A nanobody against PHLDB1

An aspartate juts from a helix of human Pleckstrin homology-like domain family B member 1 (PHLDB1), placing a negative charge beside a nonpolar patch and a neighboring strand. The nanobody is modelled against this site. All structures and binding effects here are predicted by computation rather than measured at the bench.

Target sequence: SKVCRGYLVKMGGKIKSWKKRWFVFDRLKRTLSYYVDKHETKLKGVIYFQAIEEVYYDHLRSAAKKRFFRFTMVTESPNPALTFCVKTHDRLYYMVAPSAEAMRIWMDVIVTGAE

Starting nanobody: EVQLVESGGGLVQPGGSLRLSCAASGFDFDVAWMSWVRQAPGKGLEWIGRIYSRGSTNYNPSLKSLVTISRDNSKNTLYLQMNSLRAEDTATYYCARDIKYRKNKKTGETTYYMDVWGQGTTVTVSS

The two are predicted to dock like this:
């Protein structure tokens, strides 16, 4: 089965700043985990496939761009065109891929995992 | 502006084959999830299938043996190949962009939100 590993930039949970994290998608374990770095020694979080409620990409939506929906708590993405979202019941994850190719891979694996 | 334009519809004999095209513009097609949907005269919408950005597919089980969805990212074009066509396949065929996966936590039911639709191309299966 498929495992996908790589760095993504994500908005932090507690401190709202963009942080580079090492993500590990594992279709057998049905988890999307993220670590401080590629050595995978310090786990920062786990997103279980069954907890994923929404997956979408933000560069084609304008909710955050509309004036009366502008969010003061959400820092503008360093690369909006490569930003996608994963929502669980208690959190909205904003993730920035390092390239268009990486974005295609991550969005496809995540959404097909959650299905 | 974001636009989808279907083509390739027409009259085809029962048992025949037809390939429909959907030309996309105004957005990054390479990242997009795309679907084909059809509507027979006087009937509701029927989802045919979806293709993910890297080419994997998910089909309506009742149509899986009859259809193949493909994409050519270099041409910003989505395709629907249909084989062994029958009179009941007479319909207007639409391509649509899937922008959001959603799962209802209570029921487990999943849906995709389709924000942009083409005008459709009509396929008539008749001798």
């Amino acid at each position: 089965s498929k495992v996908c590993r790589g760095y993504l930039v994500k908005m932090g949970g507690k401190i709202k700043s963009w942080k580079k994290r090492w993500f590990v998608f594992d279709r057998l374990k049905r988890t999307l985990s993220y670590y401080v770095d590629k050595h995978e020694t310090k786990l920062k979080g786990v997103i279980y496939f069954q907890a994923i409620e929404e997956v979408y990409y933000d560069h084609l939506r304008s909710a955050a761009k509309k004036r009366f929906f502008r969010f003061t708590m959400v820092t503008e993405s360093p690369n909006p065109a490569l930003t996608f979202c994963v929502k669980t019941h208690d959190r909205l994850y904003y993730m920035v891929a390092p390239s268009a190719e990486a974005m295609r891979i991550w969005m496809d694996v995540i959404v097909t995992g959650a299905e | 502006e974001v636009q989808l334009v279907e083509s390739g519809g027409g009259l085809v004999q029962p048992g025949g084959s037809l390939r429909l095209s959907c030309a996309a513009s105004g957005f990054d097609f390479d990242v997009a999830w795309m679907s084909w949907v059809r509507q027979a005269p006087g009937k509701g919408l029927e989802w045919i299938g979806r293709i993910y950005s890297r080419g994997s597919t998910n089909y309506n089980p009742s149509l899986k043996s009859l259809v193949t969805i493909s994409r050519d990212n270099s041409k910003n074009t989505l395709y629907l190949q249909m084989n062994s066509l029958r009179a009941e396949d007479t319909a207007t065929y639409y391509c649509a962009r899937d922008i959001k996966y959603r799962k209802n936590k209570k029921t487990g039911e999943t849906t995709y939100y389709m924000d942009v639709w083409g005008q459709g191309t009509t396929v008539t299966v008749s001798s």

Numbering runs sequentially along each chain, not by an antibody scheme. Every change is in the binder, and each mutant is built on, and compared with, the best design so far.

1. Binder Ala32 grazes target Tyr57, while Trp33, also in CDR1, rests on target Val55, Met107 and Val111 and hydrogen-bonds to Asp108. What do A32Y and W33I do? They are expected to reduce affinity greatly. No reliable pose emerges. Losing the broad indole ring is a plausible cause, though the two changes are not separated.

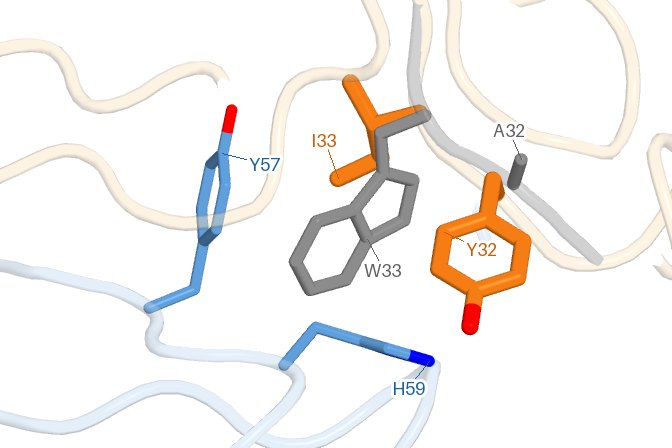
W33I and A32Y near target Tyr57 and His59, with the earlier binder overlaid on the new pose (old side chains gray, new orange, target residues blue). Each close-up shows one of several predicted models, with close polar atoms joined by dashes; the text goes by what most predictions agree on, which may be fewer bonds.

2. Binder Val31 lies against target Met103 and Arg104. Does V31I matter? It is predicted to be neutral, so the starting design stays. Ile31 touches target Arg104 and its backbone bonds to Tyr57, but the Met103 contact fades, suggesting an even trade.

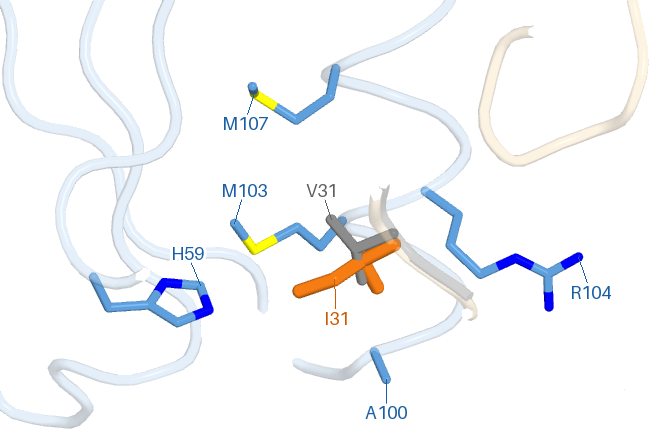
V31I beside target Ala100, Met103 and Arg104.

3. Binder Tyr112 touches target Val111, as binder Trp33 does, and hydrogen-bonds to target Glu115. How does a mutant with W33Y and Y112V fare? The calculation strongly disfavors it. Its placement is too uncertain to read contacts, but shrinking both aromatics may uncover the nonpolar patch.

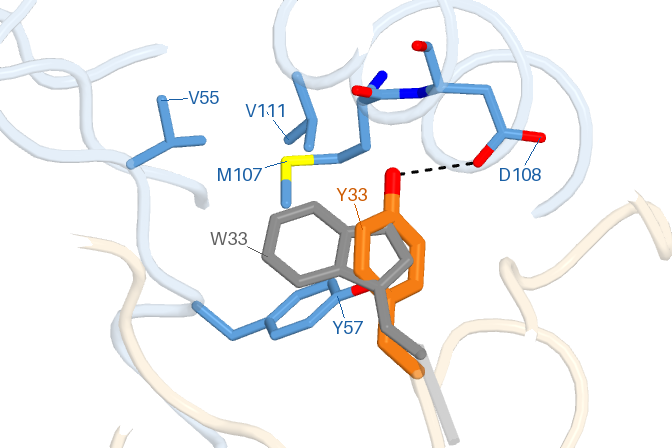
W33Y among target Val55, Met107, Asp108 and Val111.

4. Binder Tyr101 contacts target Glu54, Val55, Val111, Ala114 and Glu115, and hydrogen-bonds to the Ala114 backbone. What if Y101F is paired with Y112W, replacing the tyrosine bonded to target Glu115? The pair is expected to enhance affinity and is carried forward. Phe101 keeps its backbone pairing with target Val55, and binder Trp112 covers target Val111 and Glu115. Both hydroxyl bonds vanish, so ring packing probably matters more here.

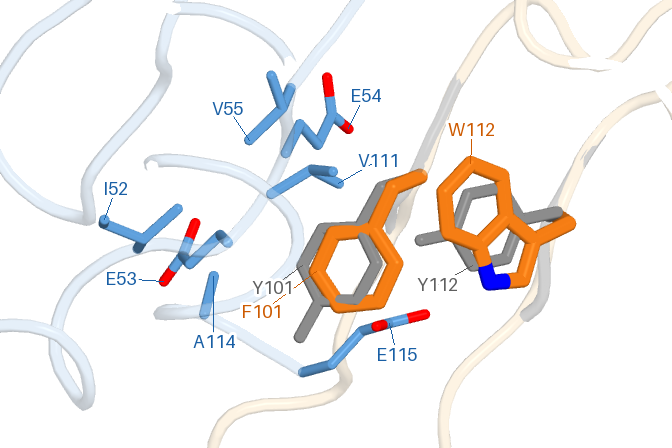
Y101F and Y112W with target Val55, Val111, Ala114 and Glu115.

5. Binder Ser53 touches target Arg104 and bonds to Asp108 through both side chain and backbone; binder Arg97 forms a salt bridge with target Asp58. What follows from S53V and R97H? This mutant is predicted to be deleterious. Val53 keeps only the backbone bond, and His97 trades the bridge for contacts with target Tyr57, His59 and Leu60. Either loss could be responsible.

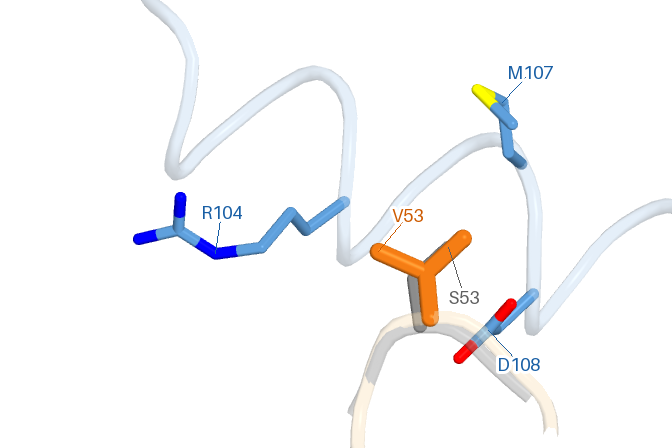
S53V beside target Arg104, Met107 and Asp108.

6. Binder Ile99 leans on target Tyr57 and pairs with its backbone. What happens when I99R accompanies S53N, which replaces the serine bonded to target Asp108? Predicted affinity hardly moves, and neither change is kept. Arg99 preserves the backbone pairing and adds a bond to that backbone. Asn53 loses the bonds to target Asp108, perhaps offset by a new salt bridge from binder Asp30 to target Arg104.

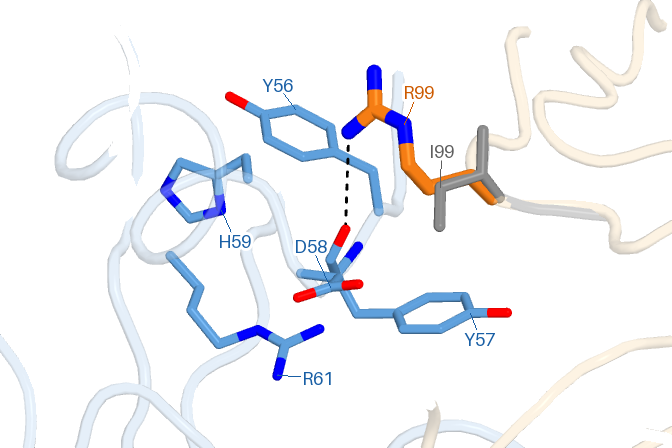
I99R near target Tyr56, Tyr57 and Asp58.

7. Binder Lys103 bonds to the target backbone at Phe49, Glu53 and Ala114; binder Lys105 forms a salt bridge with target Glu53 and bonds to His89. What is the effect of K103W and K105Q? A large drop in affinity is expected. The model finds no dependable arrangement, possibly because a bulky tryptophan cannot reach backbone carbonyls as a slender lysine does.

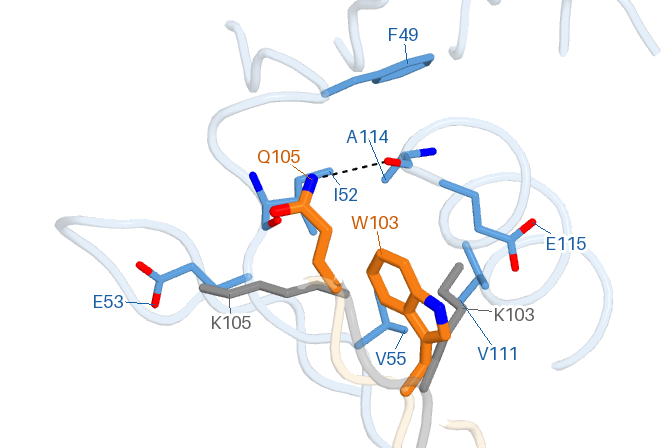
K103W and K105Q near target Phe49, Glu53 and Ala114, with the earlier binder overlaid on the new pose.

8. Binder Ala32 now rests on target Tyr57, and binder Ser53 still bonds to target Asp108. How do A32Y and S53T compare? They are favored by the calculation, and both are kept. Tyr32 lies against target Tyr57 and His59, bonding to the latter. Binder Thr53 retains a hydroxyl for target Asp108 while adding packing. Either may help, and the result points to W33I as the likelier problem in the first mutant.

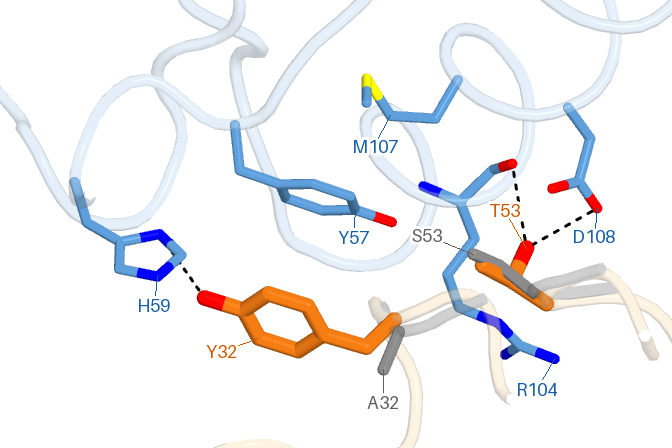
S53T and A32Y with target Tyr57, His59, Arg104 and Asp108.

9. Binder Lys100 lies along target Tyr56 and forms a salt bridge with Glu54, while binder Lys105 now only skims target Gln50, Glu53 and His89. What about K100A with K105H? Together they are expected to reduce affinity. His105 gains bonds to the target backbone at Gln50 and Ile52, but binder Ala100 scarcely reaches the strand. The lost bridge and packing probably outweigh the gain.

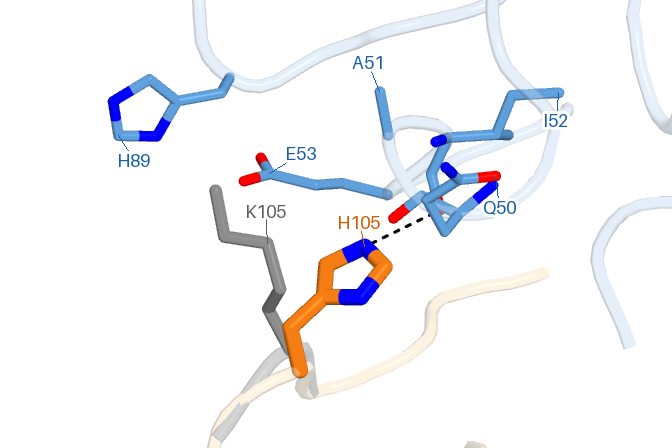
K105H beside target Gln50, Ile52 and Glu53.

10. Binder Val31 contacts target Ala100, Met103 and Arg104, and binder Asp98 just brushes target Tyr57. Do V31M and D98M make a difference? The calculation finds little, and they are set aside. Each methionine repeats its predecessor's contacts, so the extra length seems to add nothing useful.

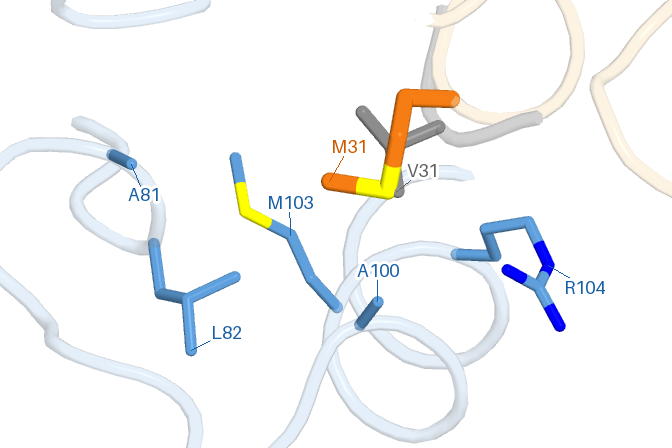
V31M near target Ala100, Met103 and Arg104.

11. With binder Val31 on that same patch and Lys105 at the fringe of target Glu53, what do V31L and K105P bring? They are predicted to be beneficial and join the best design so far. Leu31 keeps target Ala100 and Met103 but leaves Arg104, while binder Pro105 settles against target Glu53. Proline may stiffen CDR3, though the contacts alone do not explain the gain.

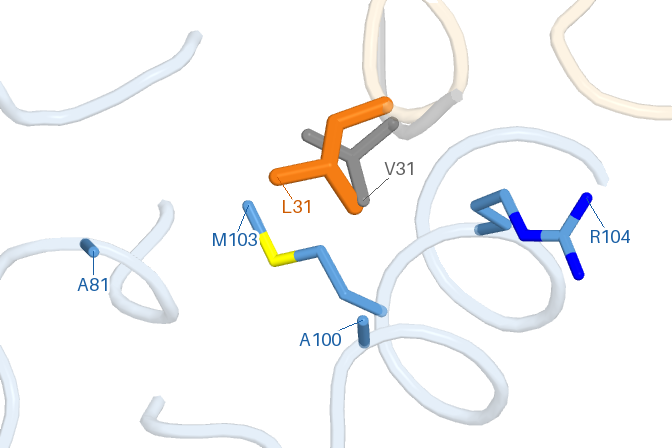
V31L beside target Ala81, Ala100 and Met103.

12. Binder Asp30 hardly meets target Arg104, and binder Leu31 sits on target Ala100 and Met103. How do D30W and L31M perform? The predicted effect is neutral, and neither is adopted. Trp30 spreads over target Ala100 and Arg104, and binder Met31 matches leucine's contacts. Extra packing at this edge apparently counts for little.

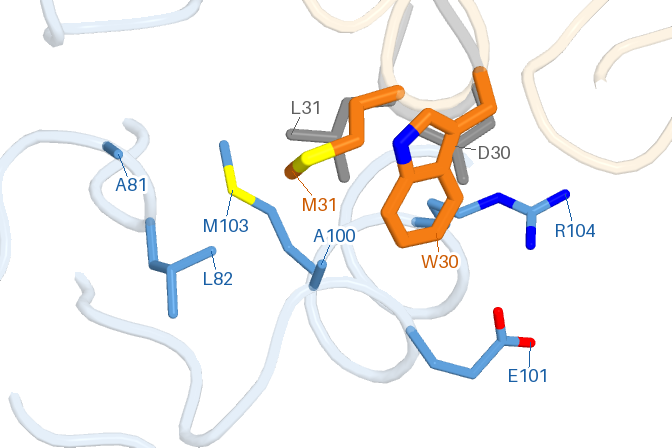
L31M and D30W with target Ala100, Met103 and Arg104.

13. Next to binder Leu31, Trp33 spans target Val55, Tyr57, Met107 and Val111 and bonds to Asp108. Where do L31Y and W33M lead? The mutant is predicted to be strongly deleterious. Tyr31 exchanges target Met103 for Leu82, while binder Met33 holds only target Met107 and Val111. As with the other replacements of binder Trp33, losing a ring that bridges strand and helix is the likely cause.

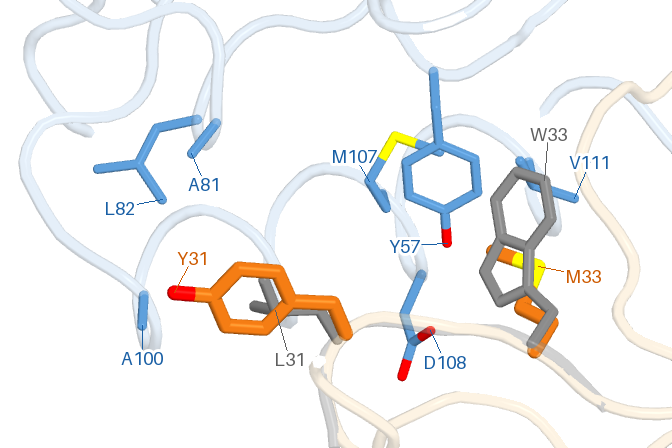
L31Y and W33M among target Tyr57, Leu82, Met107 and Val111.

14. Binder Asp98 remains marginal to target Tyr57, and binder Lys100 still engages target Glu54 and Tyr56. What results from D98T and K100Y? Affinity is expected to stay about level, so neither is retained. Thr98 remains peripheral, while Tyr100 hydrogen-bonds to target Glu54 and touches Tyr56 and Arg61. Unlike alanine, it may supply enough contact to replace the salt bridge.

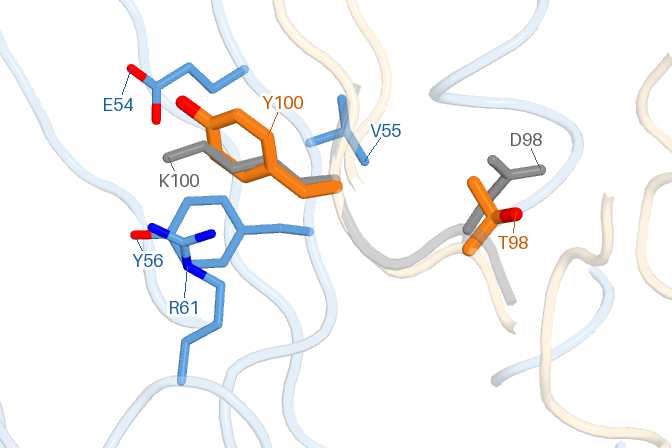
K100Y and D98T near target Glu54, Tyr56 and Arg61.

The best design overall is mutant 11, which carries V31L, A32Y, S53T, Y101F, K105P and Y112W. The calculation strongly favors it over the start and models its interface with confidence.

Final nanobody: EVQLVESGGGLVQPGGSLRLSCAASGFDFDLYWMSWVRQAPGKGLEWIGRIYTRGSTNYNPSLKSLVTISRDNSKNTLYLQMNSLRAEDTATYYCARDIKFRKNPKTGETTWYMDVWGQGTTVTVSS

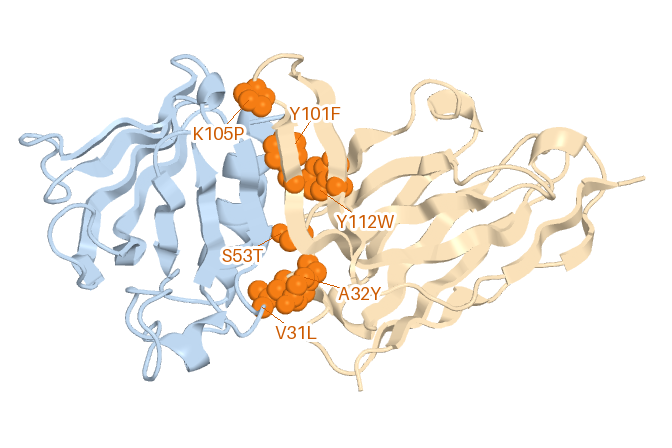
The final complex, with the target pale blue, the binder pale orange and side chains that differ from the start as orange spheres.

The predictions favor an aromatic core of binder Trp33, Phe101 and Trp112 around target Val111, with CDR3 pairing backbone to backbone along target Glu53, Val55 and Tyr57. They also favor a small hydroxyl side chain at binder position 53 facing target Asp108, together with binder Tyr32 against target Tyr57 and His59. Elsewhere in the binder, they prefer an aliphatic residue at 31, lysine at 103, proline at 105, and a residue at 100 long and polar enough to engage target Glu54.

Since most changes came in pairs, these individual preferences are inferences. Extra bulk at binder positions 30 and 98 shows no predicted benefit. The changes to avoid appear to be replacing Trp33, putting a large ring at 103 and cutting position 100 down to alanine.